Editing a minibinder against a Bacillales FMN reductase

The binder covered a patch of NADPH-dependent FMN reductase from Bacillales made up of loops, a short stretch of strand and parts of helices. Exposed aromatic and aliphatic side chains lay there alongside backbone groups, an aspartate and an arginine. Nothing was measured in a lab: every structure and every outcome here was a computed prediction.

Target sequence: MANVTIIYGGNSQRSRLKALHQKSEAAFKEEGHHVDSIFVHELPAEDLIHANFASEAIKEANVKVEQASLVVVITPVYKAAYSGILKTYLDLLPQKGLEGKTLLPLVLGGSFGHLLTIDYALKPVLSSLGATNILSGAYVLDSHIERADQEQFIISSDIQERIDGVLKLACEELNEK

Starting binder, 63 residues: QPDYVDDDEFKYFKDQFLGFAKEYRELKEKKGDGISTYYTIQIPRATEHFIKILRRHLRYLAQ

Co-folded model of the target and the binder:
Amino acid sequence: MANVTIIYGGNSQRSRLKALHQKSEAAFKEEGHHVDSIFVHELPAEDLIHANFASEAIKEANVKVEQASLVVVITPVYKAAYSGILKTYLDLLPQKGLEGKTLLPLVLGGSFGHLLTIDYALKPVLSSLGATNILSGAYVLDSHIERADQEQFIISSDIQERIDGVLKLACEELNEK
Amino acid sequence: QPDYVDDDEFKYFKDQFLGFAKEYRELKEKKGDGISTYYTIQIPRATEHFIKILRRHLRYLAQ
């Protein structure tokens, strides 16, 4: 049993992006891990915008990251990169705040035009925070996810195999520690 | 084994790269010389990324 923290960089939990959160949370819990979630959009907006390092809400979120052996980063593609609100939270992590942790990026984009978001936008930021073990993750298209209900989503079989595979790899990494 | 890419992972990256290439081809047919410089920058990056994946897949096949 290890600690997993999911950083959810979406601006809403009503979008297809939430399917990636649901899938990853369920997978780690099924394997007997403790899962914390940081929904960045629920953190105090004034603390994020003003870079308030003294915020109690931010400190509480940072403890979840500190305690984690593996961190999942979930973000939509906005303007060829990750979301702006995700960056406002990542800016408030301590120096080397991701050192020694396994990172799993899960990204939702509108097209293959931004397939490099993980490698060219997200990984440089995670590396600057001390991450050295960043798994390949999954770049998922909006078209790969179908809404079945307000809170239920259907992931296409092709991308589901990829997502399940990276989650299995992440669990194997945790079991070897 | 961190330097290997198995058959399933290779298919995932190959489909992404081919999807990018198809999108670029379609945009170029519509816009010609007016295509965004974003794609001019992204083509060599996407190509290099896929070549690295291909090399790791070839290592997997050679074992």

At the start, the binder's first helix set Glu9, Tyr12, Gln16, Phe20 and Glu23 along the target from Arg162 past Tyr139 to the loop around Phe112. Its second helix placed Tyr38 by target His114, and Arg45 and His49 on the helix carrying Leu116, Asp119 and Tyr120. Each round edited the best binder so far, called the parent.

The predicted outcome of G19Y with R45M was a large loss of binding. In the first helix, binder Gly19 had only grazed target Phe112, whereas tyrosine packed against Phe112 and Leu141. Met45 kept the arginine's contact with target Tyr120 and added Leu116. Elsewhere, binder His49 gained Tyr120 and binder Tyr12 lost Ile159. The added packing did not explain the loss, and the starting design remained the parent.

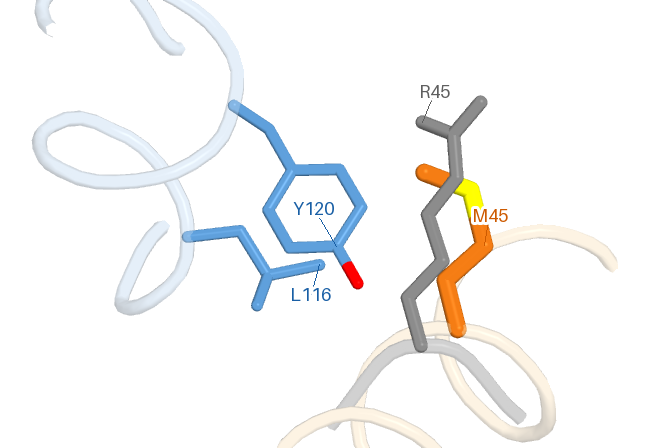
R45M beside target Leu116 and Tyr120, with the old side chain gray, the new one orange and target residues blue. Here and below, any dashes link polar atoms that lie close in one sampled model; some don't hold up in repeat predictions, and the text doesn't count them.

Computed for F13K, P44G, R45L and K52R together: tighter binding. Binder Phe13 had brushed target Ser136 and Arg162, while Lys13 formed a salt bridge with Asp119. Leu45 packed on target Tyr120 as arginine had, and binder positions 44 and 52 made no steady contact before or after. Binder Glu23 lost its hydrogen bond to Ser111, and His49 and Tyr12 changed contacts as in the first round. The new charge pair and an uncharged neighbor for the Tyr120 ring were plausible contributors, though neither was isolated. All four edits were carried forward.

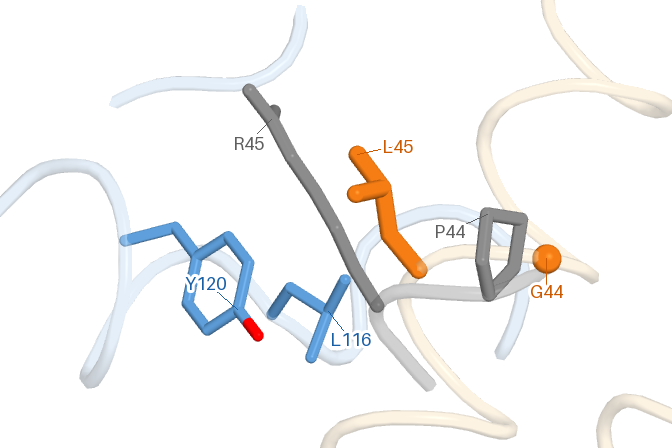
R45L and P44G, with target Leu116 and Tyr120.

Against the target, the Y12A and E23D variant was predicted to perform far worse than the parent. Binder Tyr12 had hydrogen-bonded to the backbone of target Tyr139 and packed on Arg162. Binder Glu23 had packed on Phe112 and bonded to the backbone of Phe112 and Gly113. Shortening both may have removed two anchors, but the variant had no reliable pose to inspect.

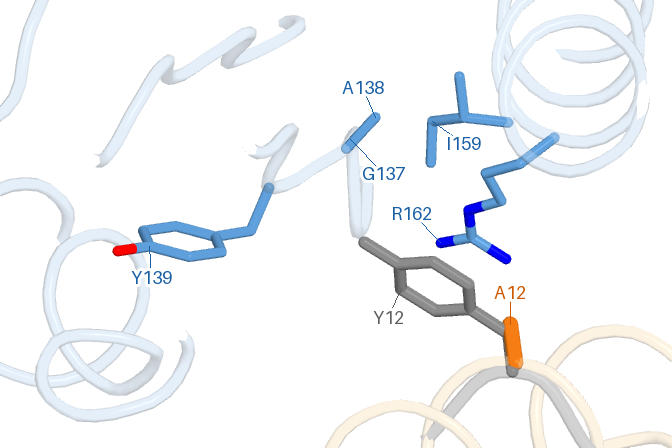
Y12A laid onto the parent's pose, near target Ala138, Tyr139 and Arg162.

Change: Y12F with E23D. Predicted effect on the binder's hold: much looser. Phe12 still packed on target Arg162 but had no hydroxyl to offer the Tyr139 backbone. Asp23, one carbon shorter than glutamate, lost its backbone bonds and only skimmed target Phe112. Keeping a ring and a negative charge was apparently not enough, although the two costs could not be separated.

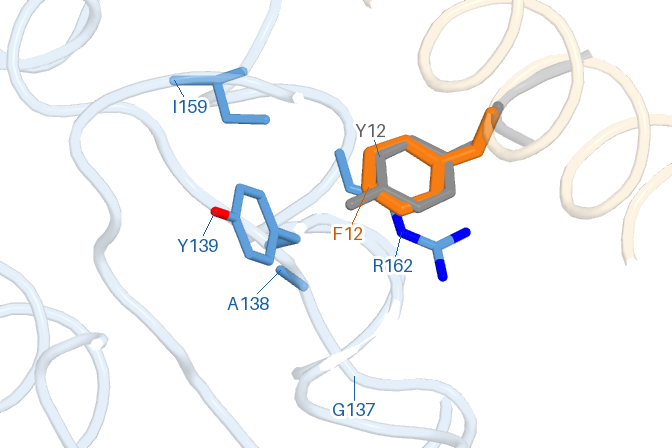
Y12F, with target Ala138, Tyr139 and Arg162.

The modelled outcome of Q16A with F20I was a large loss of binding. Binder Gln16 had packed on target Phe112 and bonded to the Tyr139 backbone, whereas alanine made only glancing contact with Phe112 and Leu115. Ile20 retained the phenylalanine's partners, Phe112, Gly113 and Leu115, and binder Glu23 gained packing on Ser111. Two smaller side chains probably filled this largely nonpolar area less well.

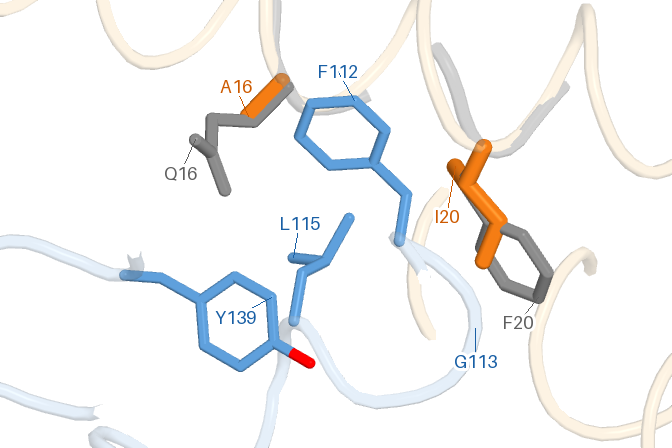
F20I and Q16A, with target Phe112, Gly113, Leu115 and Tyr139.

Computed for P2N with R56K: tighter binding. Neither binder position, one in the opening loop and one in the second helix, steadily touched the target before or after. Binder Arg52, however, gained a hydrogen bond to target Tyr120, so any benefit was presumably indirect. This variant became the parent.

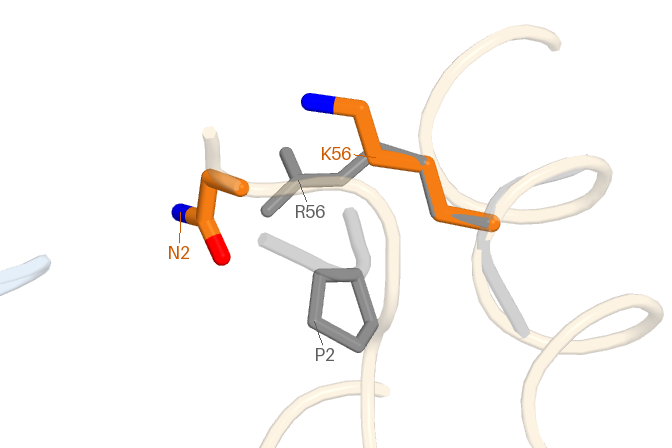
P2N and R56K, with the old binder laid onto the new pose and no target residue close enough to draw.

The F17L and F20H variant was predicted to perform worse than the parent. Binder position 17 grazed target Leu115 with either side chain, and His20 met the same Phe112, Gly113 and Leu115 as Phe20. The contacts gave no explanation, though a smaller, more polar ring may have suited those neighbors less.

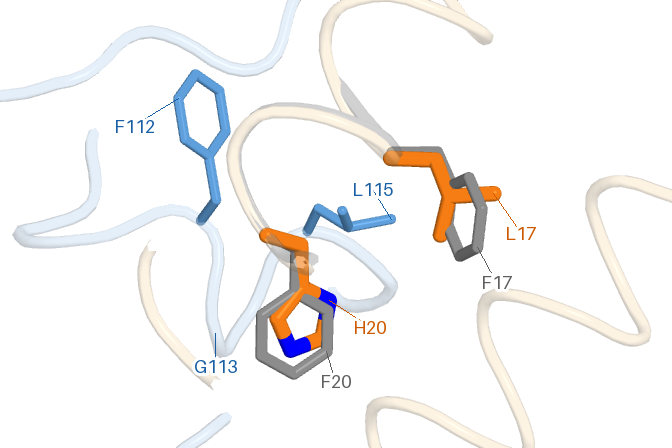
F20H and F17L, with target Phe112, Gly113 and Leu115.

Change: F17D with A46E. Expected effect on the binder's hold: much looser. Binder Phe17 and Ala46 had lightly touched target Leu115 and Leu116, respectively, and the variant found no dependable pose. Carboxylates are costly to shield from water, so placing them by leucines, or between the binder's own helices, may have been responsible.

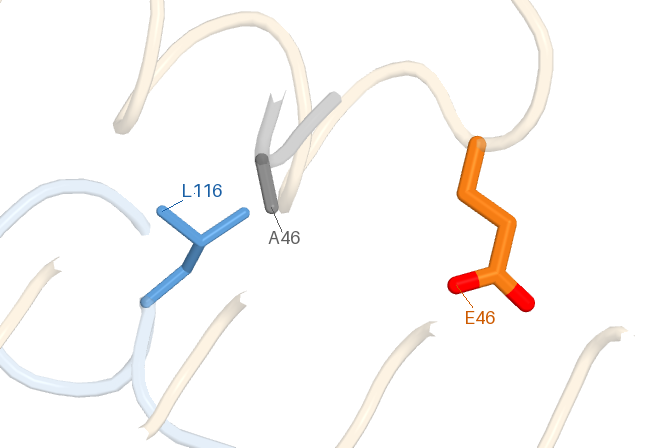
A46E laid onto the parent's pose, beside target Leu116.

The predicted outcome of E9P, E23K, L45I and A46F was a large loss of binding. Binder Glu9 had made a hydrogen bond to target Ser136 and a salt bridge to Arg162, which proline could not replace, and proline also tends to disrupt helices. Lys23 reversed the charge that had faced the Phe112 backbone, while Ile45 and Phe46 changed the shapes by target Tyr120 and Leu116. No trustworthy pose emerged, and no single edit could be blamed.

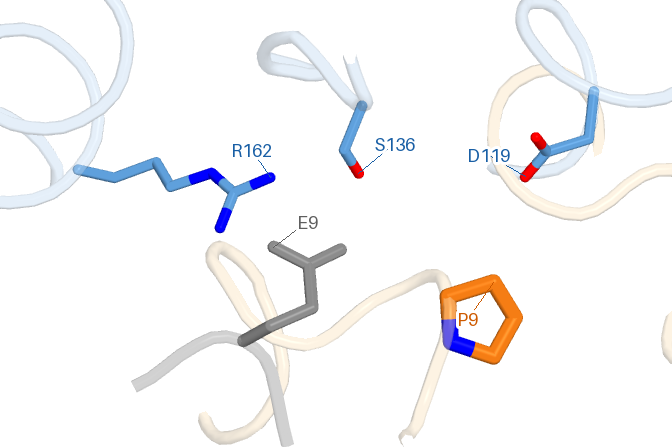
E9P laid onto the parent's pose, with target Asp119, Ser136 and Arg162.

Computed for F17M with L45R: weaker binding. Met17 gave up the faint contact with target Leu115, the restored Arg45 packed on Tyr120 as leucine had, and binder Gln42 gained a bond to the Gly113 backbone. The result fitted a preference for leucine at 45, but losing Phe17 could equally have accounted for it.

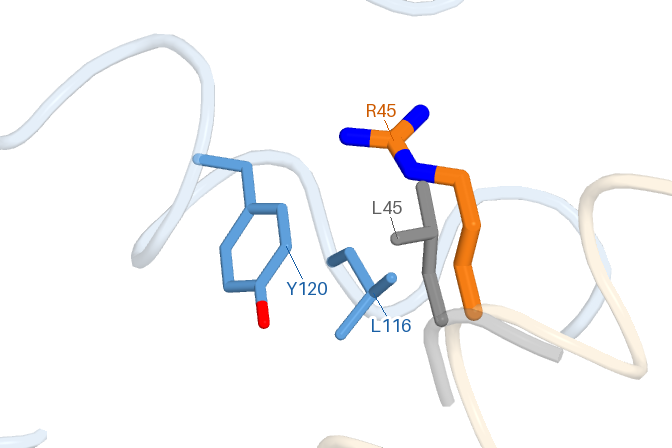
L45R, with target Leu116 and Tyr120.

The variant carrying E9W, Y12A, A46M and H49L was predicted to fare far worse than the parent. Binder His49 had packed on target Leu116, Asp119 and Tyr120 and hydrogen-bonded to Asp119. The edits removed that bonding group along with those of Glu9 and Tyr12, and added bulk by target Leu116. The pose was uncertain, plausibly because both helices lost polar anchors at once.

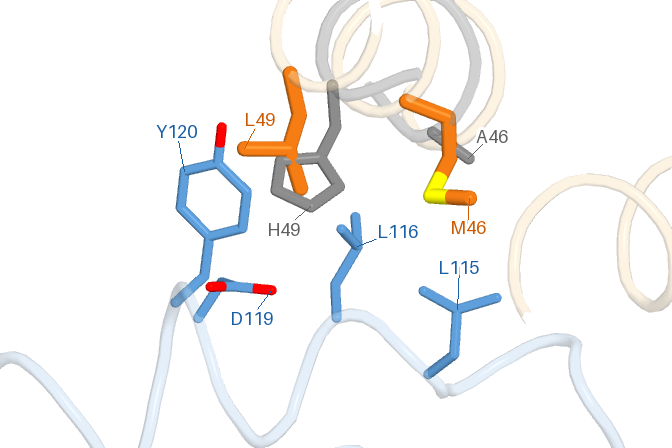
H49L and A46M, with target Leu115, Leu116, Asp119 and Tyr120.

Change: N2P with K56Q. Modelled effect on the binder's hold: looser. Neither position had a steady partner on the target in either design, so contacts did not explain the decline. The parent kept Asn2 and Lys56.

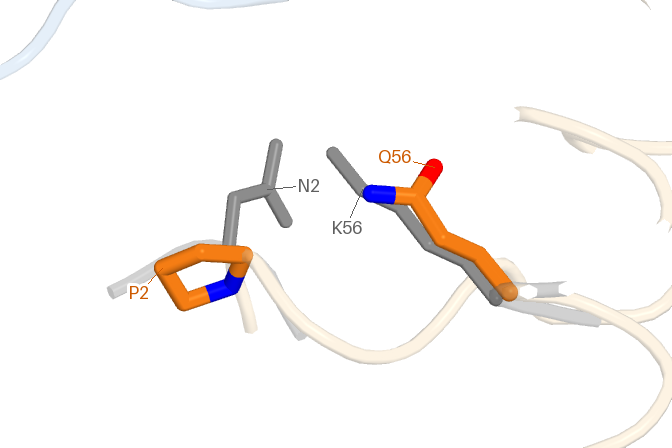
N2P and K56Q, with no target residue close enough to draw.

The computed outcome of G19I with F20Y was a large loss of binding. Ile19 packed on target Phe112, which glycine had hardly reached, and Tyr20 kept the phenylalanine's three partners. Meanwhile, binder Gln16 lost its bond to the Tyr139 backbone, and Glu23 lost both its packing and its backbone bond at Phe112. Together with G19Y, this suggested that bulk at 19 kept the helix from seating closely, though the new hydroxyl at 20 may also have interfered.

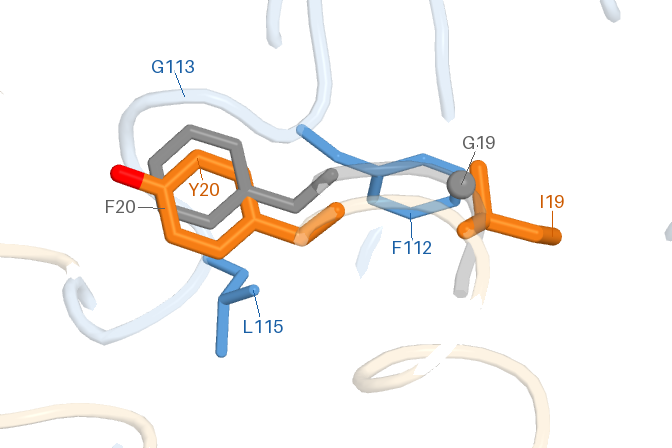
F20Y and G19I, with target Phe112, Gly113 and Leu115.

Computed for Y12D, Q16K, F20H and L45Y: much weaker binding, in a different pose. Asp12 had no steady contact, Lys16 grazed target Glu146, His20 lay on Ile154 and Ser156, and Tyr45 lay on Gln152 and Ile154. All four had left their former partners, perhaps because the first helix had become too polar for the surface around target Phe112 and Tyr139.

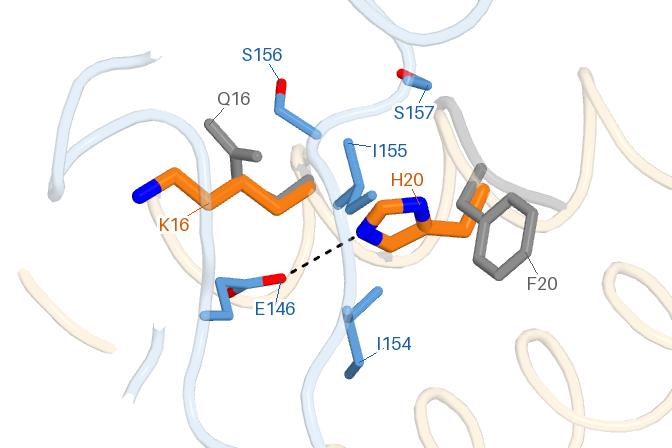
F20H and Q16K near target Glu146, Ile154 and Ser156, with the old binder laid onto the new pose.

Against the target, the Y12T and F20Y variant was expected to perform far worse than the parent. It could not be placed with confidence. Threonine offered a hydroxyl but was probably too short to reach the target's Tyr139 backbone, and Tyr20 added a polar group where phenylalanine had rested on Phe112, Gly113 and Leu115.

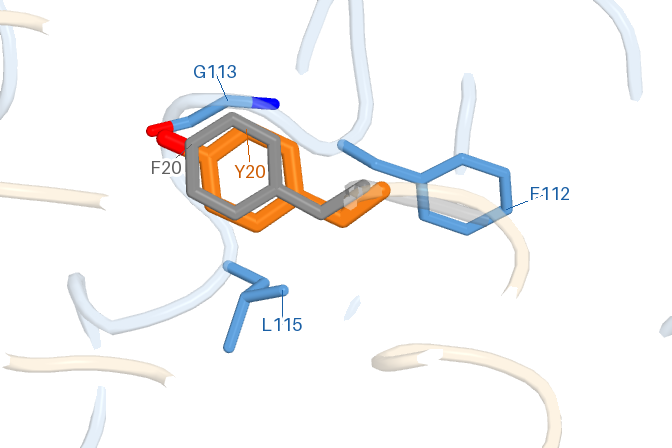
F20Y laid onto the parent's pose, with target Phe112, Gly113 and Leu115.

Change: Q16L with K31Y. Predicted effect on the binder's hold: tighter. Leu16 gave up the glutamine's hydrogen bond to the Tyr139 backbone but kept packing on target Phe112 and Tyr139. Binder position 31, in the first helix, stayed out of steady contact. Nonpolar bulk between two aromatic residues may have been worth more than the bond, although K31Y could have helped indirectly. Both edits were kept.

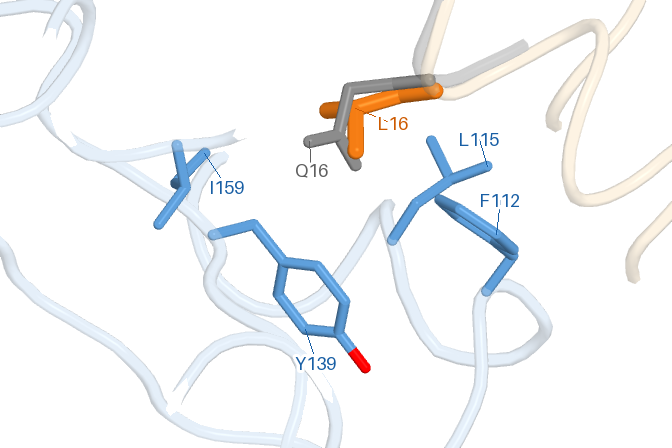
Q16L, with target Phe112, Leu115, Tyr139 and Ile159.

That variant was the best overall, with a confidently modelled interface and far better predicted binding than the start. It carried P2N, F13K, Q16L, K31Y, P44G, R45L, K52R and R56K.

Final binder: QNDYVDDDEFKYKKDLFLGFAKEYRELKEKYGDGISTYYTIQIGLATEHFIRILRKHLRYLAQ

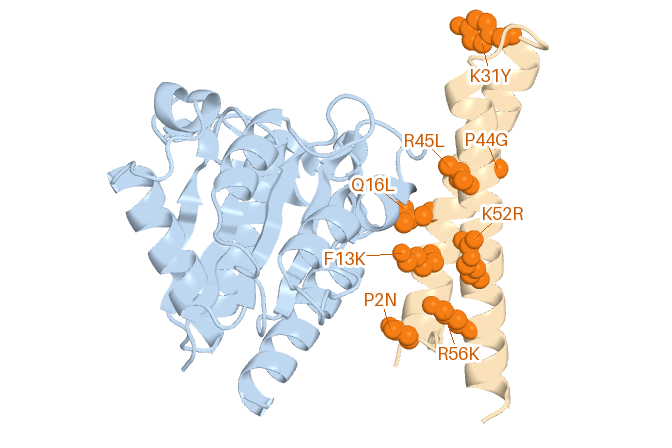
The whole final complex, with the target pale blue, the binder pale orange and side chains that differ from the start as orange spheres.

The predictions favored a nonpolar center flanked by polar anchors, though edits always came in groups and single-position preferences remained inferences. On the binder's first helix, they favored Leu16 and Phe20 over target Phe112, Tyr139 and Leu115. Around these sat Glu9 for target Ser136 and Arg162, Tyr12 with its hydroxyl on the Tyr139 backbone, Lys13 for Asp119, and Glu23, long enough to reach the Phe112 and Gly113 backbone. On the second helix, they favored Leu45 and Arg52 at target Tyr120 and His49 bonded to Asp119, while the never-edited Tyr38 met Ala80 and His114.

The predictions argued against bulk at binder position 19, charge or bulk at 46, replacing Phe17 or Phe20, and shortening or stripping the polar groups at 9, 12, 23 and 49. Extra contacts alone were a poor guide to better predicted binding.